# Exploring a nanobody interface, variant by variant

The target is an antitoxin Xre/MbcA/ParS-like toxin-binding domain-containing protein from Actinomycetota.

Target sequence: MSTQSTIARGDLRAYEESVRLATPELVERLRDLLGAKLVAYLGSVQETRAVRQWADVDDARTPSTDVVNRLRMAYRIAALLRGKDSAAVVQAWFQGMNPRLDDVAPARLLREGDLEQVGPSILAAARAFAAAG

Starting nanobody, numbered sequentially along the chain: DVQLQESGGGSVQAGGSLTLSCTASGLTYRIYVMGWYRQAPGKERELIATILRGGITNYKDSVQGRFIITRDNTGDNTKSTVTLQMNRLKPEDTAVYYCNTYDLGSKTTTWGQGTRVTVSS

The predicted pose of the binder on its target:
Amino acid sequence: MSTQSTIARGDLRAYEESVRLATPELVERLRDLLGAKLVAYLGSVQETRAVRQWADVDDARTPSTDVVNRLRMAYRIAALLRGKDSAAVVQAWFQGMNPRLDDVAPARLLREGDLEQVGPSILAAARAFAAAG
Amino acid sequence: DVQLQESGGGSVQAGGSLTLSCTASGLTYRIYVMGWYRQAPGKERELIATILRGGITNYKDSVQGRFIITRDNTGDNTKSTVTLQMNRLKPEDTAVYYCNTYDLGSKTTTWGQGTRVTVSS
């Protein structure tokens, strides 16, 4: 099976999960992939207690729709990359300046970017990283 | 604080070409991405092309291969010009075209006034 076919199937699986999961489970899985501090950063909160509250199925606390959409894209990317690399490598990829993204870190673009405009670039950079490894 | 000036619209026959231009002025080095949107009569505005500060592009499938976005950032960082070369135009490309800018630091979008393009069959 080619590297491109493996990445395409992995991306499709990650995408389907990202749209299917309810917010608490999405956040729980994302926290397992990226750690609570990075999820807090992506969700624009200062404390990981907020991340714990979002992941609590018995809590009515839900981030804004914009934050949920950003966390869904982050989950899609993290799940794709985790299929080929350790959690530590995935977390480093999110936080490092990326030349395919004009030397901006993927995590910053996911937190602060206009996702309609930059989302395709972030996904392309993630697929390129997965293919190289 | 960023001002946009668009130009280049008009009417052409199917198969023809047009070039749209959009010049941003102000603190333009802060503009991470510039884009072109279009809105056909009775439809929602849609993103068709983007270009990052460093020149990386993305296109909507319906224009891929026919439209070319380019970006020129002046050396003193006070002007950025984005150009959309539209080739092999089709009647379905008829729309008002808008450029916009996105400043990543301030998370601020600035829109152009819109430029009408009409493609006759």

All structures and binding effects here are computed predictions, not measurements.

## 1. What does I56L + S106T do?

The binder's Ile56, in CDR2, rests against target Arg100. Ser106, in CDR3, has no consistent partner.

Prediction: The pair is expected to enhance affinity and becomes the parent sequence. Leu56 meets target Ser121, while Thr106 stays unengaged. Nearby, the binder's Gly54 backbone gains a hydrogen bond to target Asp102, and Leu52 leaves target Leu101. The CDR2 adjustment may explain the gain, though neither mutation is tested alone.

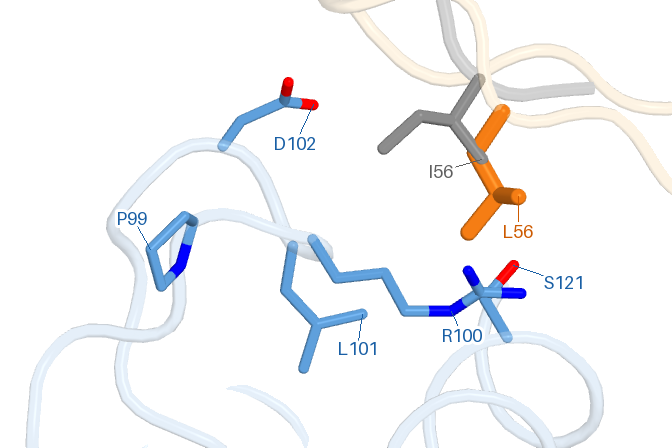
I56L near target Arg100 and Ser121, with the old side chain gray, the new one orange and target residues blue. Throughout, dashed lines are the polar contacts of just the one model drawn; some don't hold up in repeat predictions, and the text doesn't count them.

## 2. How does T50H fare?

The binder's Thr50, in CDR2, sits against target Gln117.

Prediction: This variant is less likely to bind, by the model, and is dropped. His50 still touches Gln117, but binder Val33 and Leu47 lose their contacts with it. The bulkier ring probably disturbs this patch more than new packing by binder Leu52 and Leu56 can repay.

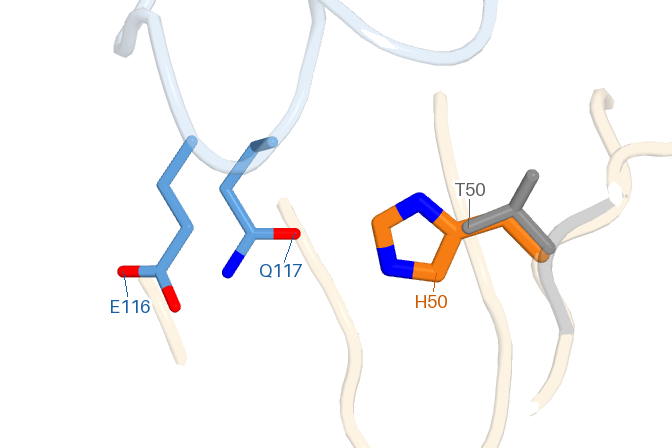
T50H beside target Glu116 and Gln117, with the old binder overlaid on the new pose.

## 3. What about G35A + L52T + N58F + Y102V?

Binder Gly35 grazes target Gln117, and Leu52 brushes target Asp102, Val118 and Ser121. Asn58 touches target Pro120 and hydrogen-bonds to Ser121, while Tyr102 engages the target from Glu112 to Asp114.

Prediction: The combination is expected to reduce affinity sharply, so the parent sequence stays. The model finds no reliable binding arrangement, leaving no contacts to show which mutation is responsible.

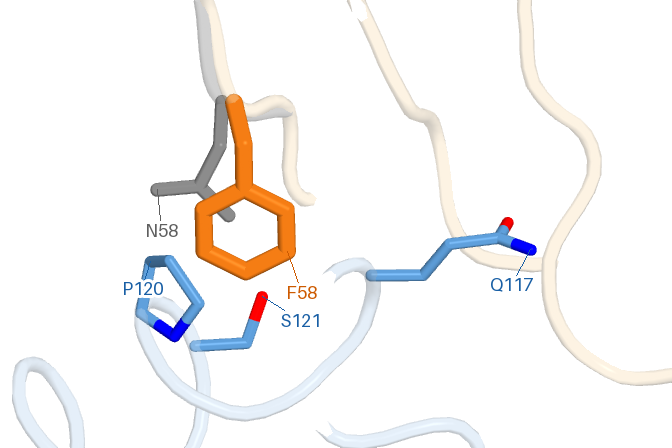
N58F near target Pro120 and Ser121, with the variant overlaid on the earlier pose.

## 4. What follows from Y102F?

In CDR3, binder Tyr102 hydrogen-bonds to the backbone of target Glu112 and lies against Gly113 and Asp114. Phenylalanine is the same ring without the hydroxyl.

Prediction: Binding becomes less likely, by the model, and tyrosine stays. Phe102 keeps only the Gly113 contact, suggesting that the hydroxyl anchors the ring to this stretch of the target.

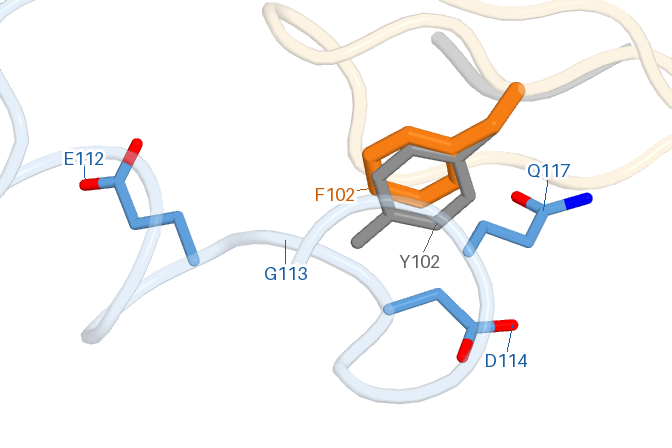
Y102F beside target Glu112, Gly113 and Asp114.

## 5. How does Y32H play out?

The binder's Tyr32, in CDR1, hydrogen-bonds to the backbone of target Leu101 and touches Asp102, Val104, Leu109 and Val118.

Prediction: Expected affinity is about the same, and the parent sequence is retained. His32 makes no lasting contact, while binder Leu52 returns to target Leu101. Either that compensates, or Tyr32 contributes less than its contacts suggest.

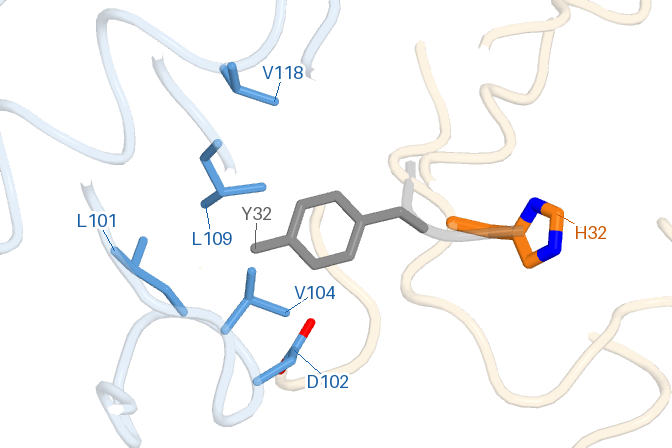
Y32H with target Leu101, Val104, Leu109 and Val118.

## 6. What happens with G35N + T50S + R53E + L104F?

Binder Thr50 contacts target Gln117, which Gly35 only skims. Arg53 leans on target Asp102 and hydrogen-bonds to its backbone. Binder Leu104 nestles among target Val104, Arg108, Leu109 and Glu112.

Prediction: By the model, this variant is far less likely to bind, and it is discarded. It cannot be placed reliably on the target. Repulsion between Glu53 and target Asp102 is plausible, but any of the mutations could contribute.

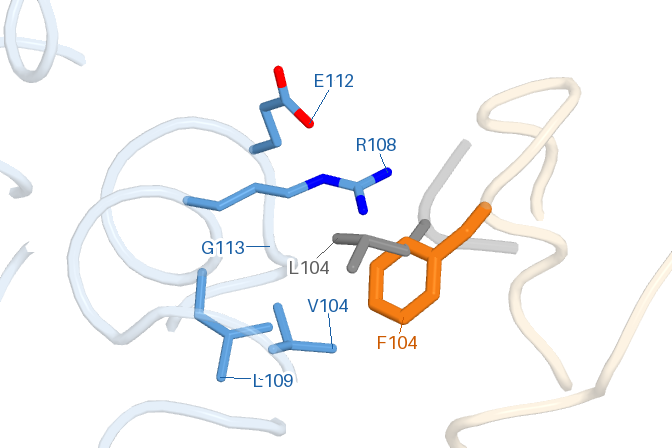
L104F among target Val104, Arg108, Leu109 and Glu112, with the variant overlaid on the earlier pose.

## 7. What does N58V change?

Binder Asn58 touches target Pro120 and hydrogen-bonds to Ser121, both in a helix. Valine swaps its amide for a branched hydrocarbon.

Prediction: The mutation is expected to enhance affinity and joins the parent sequence. Val58 packs against both residues, so a nonpolar fit may be worth more here than the hydrogen bond. Elsewhere, binder Tyr37 and Leu52 gain packing against target Glu116 and Leu101 respectively, while binder Leu47 and Thr50 leave target Gln117.

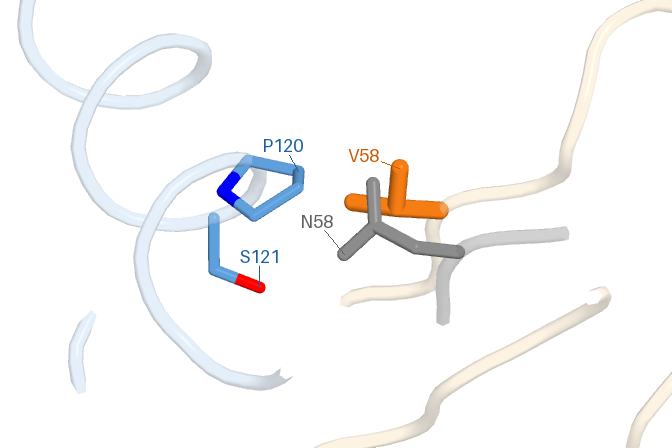
N58V beside target Pro120 and Ser121.

## 8. Where does G54S lead?

Binder Gly54 has no side chain and hydrogen-bonds to target Asp102 through its backbone.

Prediction: The variant is about as likely to bind, by the model, and is not adopted. Ser54 keeps that bond and adds others to target Asp102 and the Arg100 backbone. However, binder Tyr32 loses its hold on target Leu101, Val104 and Leu109, so gains and losses may cancel.

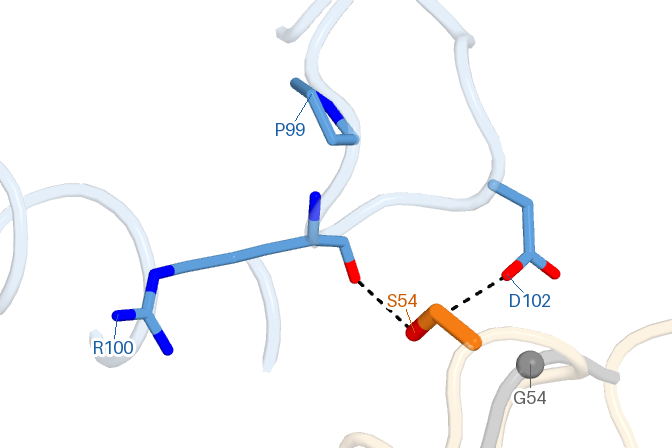
G54S near target Pro99, Arg100 and Asp102.

## 9. What is the effect of R53E?

In the current parent sequence, the backbone of Arg53 hydrogen-bonds to target Asp102. The mutation reverses the side chain's charge.

Prediction: A large reduction in affinity is expected, so arginine stays. Glu53 brings its negative charge close to that of Asp102, making repulsion the likely cause. Binder Tyr37 also loses its hydrogen bond to target Glu116.

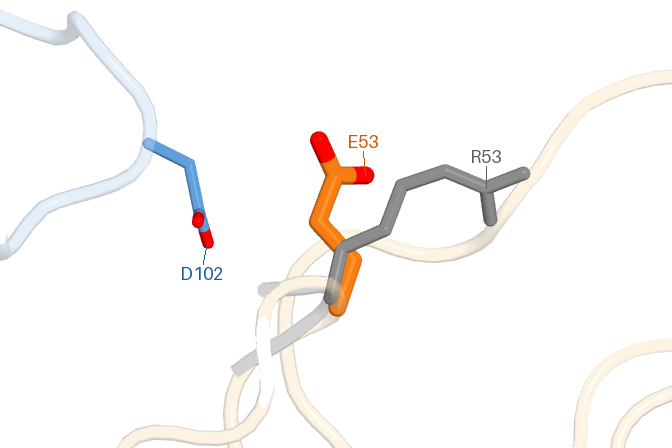
R53E next to target Asp102.

## 10. How does Y102S compare?

Binder Tyr102 reaches the backbone of target Glu112 and covers Gly113 and Asp114. Serine offers a hydroxyl without the ring.

Prediction: The model makes binding much less likely, and the variant is set aside. Ser102 hydrogen-bonds to target Gln117 instead, and binder Tyr32 loses contacts too. Serine appears too short to do tyrosine's job.

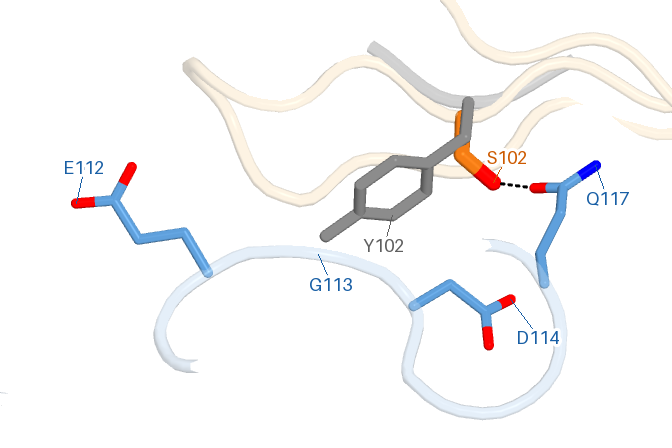
Y102S with target Glu112, Gly113, Asp114 and Gln117.

## 11. What comes of V33I + G54S + T57A + G105S?

Binder Val33 touches target Gln117, and the Gly54 backbone bonds to target Asp102. Thr57 has no regular partner, and Gly105 just brushes target Arg108.

Prediction: Together they make binding more likely, by the model, giving a new parent sequence. Ile33 reaches target Val118 as well as Gln117, and Ser54 again adds hydrogen bonds to target Arg100 and Asp102. Ala57 and Ser105 gain no contacts. Binder Ile31 settles against target Asp102 and Val104 as Tyr32 loosens. Since G54S alone changes little, the extra nonpolar reach of Ile33 may matter, but its share is not isolated.

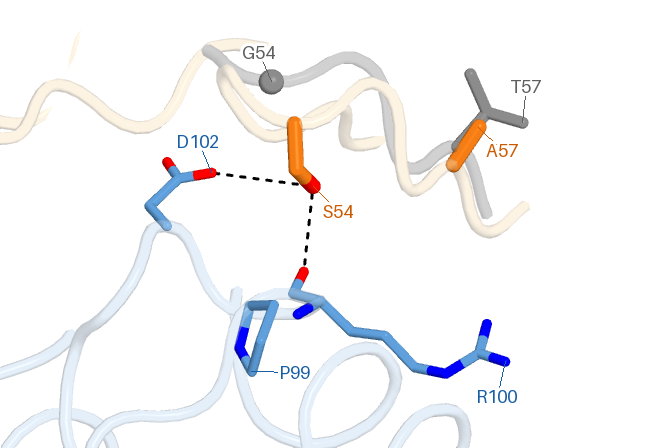
G54S + T57A, shown with target Pro99, Arg100 and Asp102.

## 12. What does L56F do?

Binder Leu56 lies against target Arg100 and Ser121. Phenylalanine is larger and aromatic.

Prediction: Little change in affinity is expected, and leucine stays. Phe56 additionally reaches target Leu101, Ala124 and Ala125, but binder Ser54 loses its bond to target Arg100, and Ile31 leaves target Asp102. Those losses may offset the broader packing.

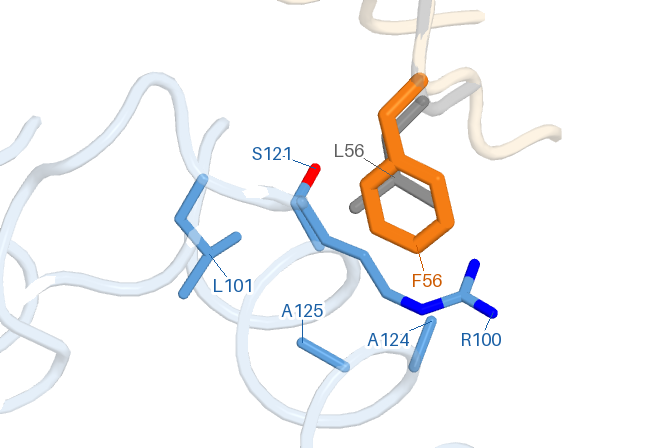
L56F among target Arg100, Leu101, Ser121, Ala124 and Ala125.

## 13. How does I31V + G35A + S54D + L104Y fare?

Binder Ile31 touches target Asp102 and Val104, and Gly35 skims target Gln117. Ser54 bonds to target Arg100 and Asp102, while Leu104 sits among target Val104, Arg108, Leu109 and Glu112.

Prediction: This set is expected to reduce affinity greatly and is not kept. With no trustworthy complex, the cause is uncertain. Asp54 might repel target Asp102, or Tyr104 might crowd the space that leucine fills.

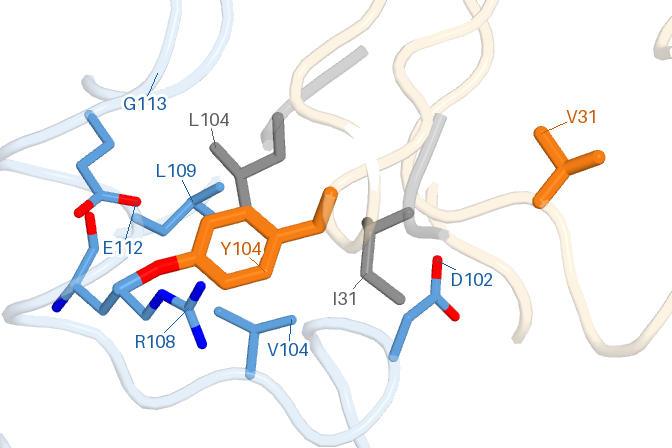
L104Y + I31V near target Asp102, Val104, Arg108 and Leu109, with the variant overlaid on the earlier pose.

## 14. What happens with Y102W?

Binder Tyr102 still bonds to the backbone of target Glu112 and rests on Gly113 and Asp114. Tryptophan has a larger ring system and an NH donor.

Prediction: Reduced affinity is expected, so the parent sequence stands. Trp102 touches Glu112 and Gly113 but loses the hydrogen bond and the Asp114 contact. Its donor probably cannot sit where tyrosine's hydroxyl does.

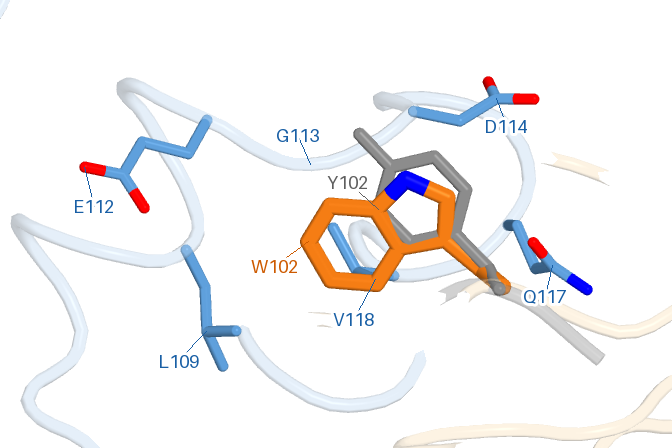
Y102W beside target Glu112, Gly113 and Asp114.

## 15. What about I31M + G35S + Y102D + S105Y?

Binder Ile31 contacts target Asp102 and Val104, and Tyr102 spans target Glu112 to Asp114. Gly35 and Ser105 lightly touch target Gln117 and Arg108, respectively.

Prediction: Binding is far less likely, by the model, and the variant is dropped. No dependable structure emerges to explain why. Replacing binder Tyr102 with an acid beside two acidic target residues is a plausible cause, though the other mutations may share the blame.

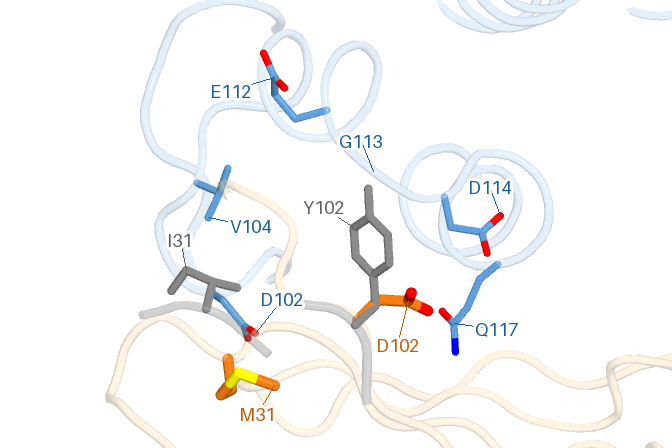
Y102D + I31M near target Asp102, Val104, Glu112 and Asp114, with the variant overlaid on the earlier pose.

## What does this target want from a binder?

The best design is variant 11, carrying V33I + G54S + I56L + T57A + N58V + G105S + S106T. By the model, it is far more likely to bind than the starting nanobody, and its interface is predicted with confidence.

Final sequence: DVQLQESGGGSVQAGGSLTLSCTASGLTYRIYIMGWYRQAPGKERELIATILRSGLAVYKDSVQGRFIITRDNTGDNTKSTVTLQMNRLKPEDTAVYYCNTYDLSTKTTTWGQGTRVTVSS

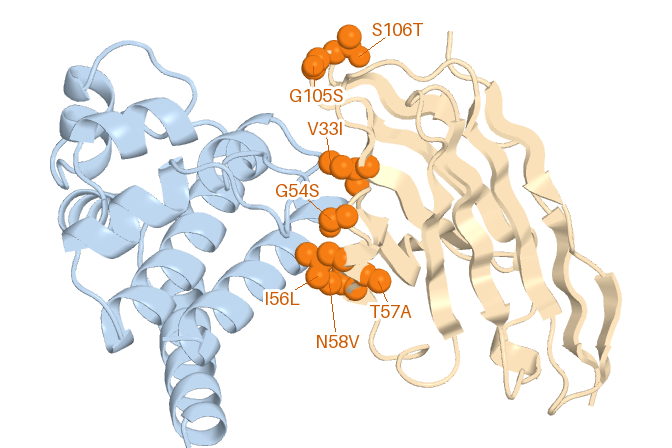
The final complex, with the target pale blue, the binder pale orange and side chains that differ from the start as orange spheres.

In CDR3, the predictions favor tyrosine at binder position 102, with its ring on target Gly113 and Asp114 and its hydroxyl at the Glu112 backbone. Phenylalanine, tryptophan and especially serine fall short. Binder Leu104 covers the patch around target Leu109, and Lys107 forms a salt bridge with target Glu112, though neither is tested alone.

In CDR2, they favor nonpolar valine at 58 against target Pro120, and accept leucine or phenylalanine at 56. Facing target Asp102, they support arginine at 53 and glycine or serine at 54. Binder Ile33, Leu47, Thr50 and Asn100 surround target Gln117, where compact threonine is preferred to histidine at 50.

The predictions argue against an acidic side chain near target Asp102. They also suggest leaving binder Gly35 alone: every variant that changes it fares much worse, although always alongside other mutations.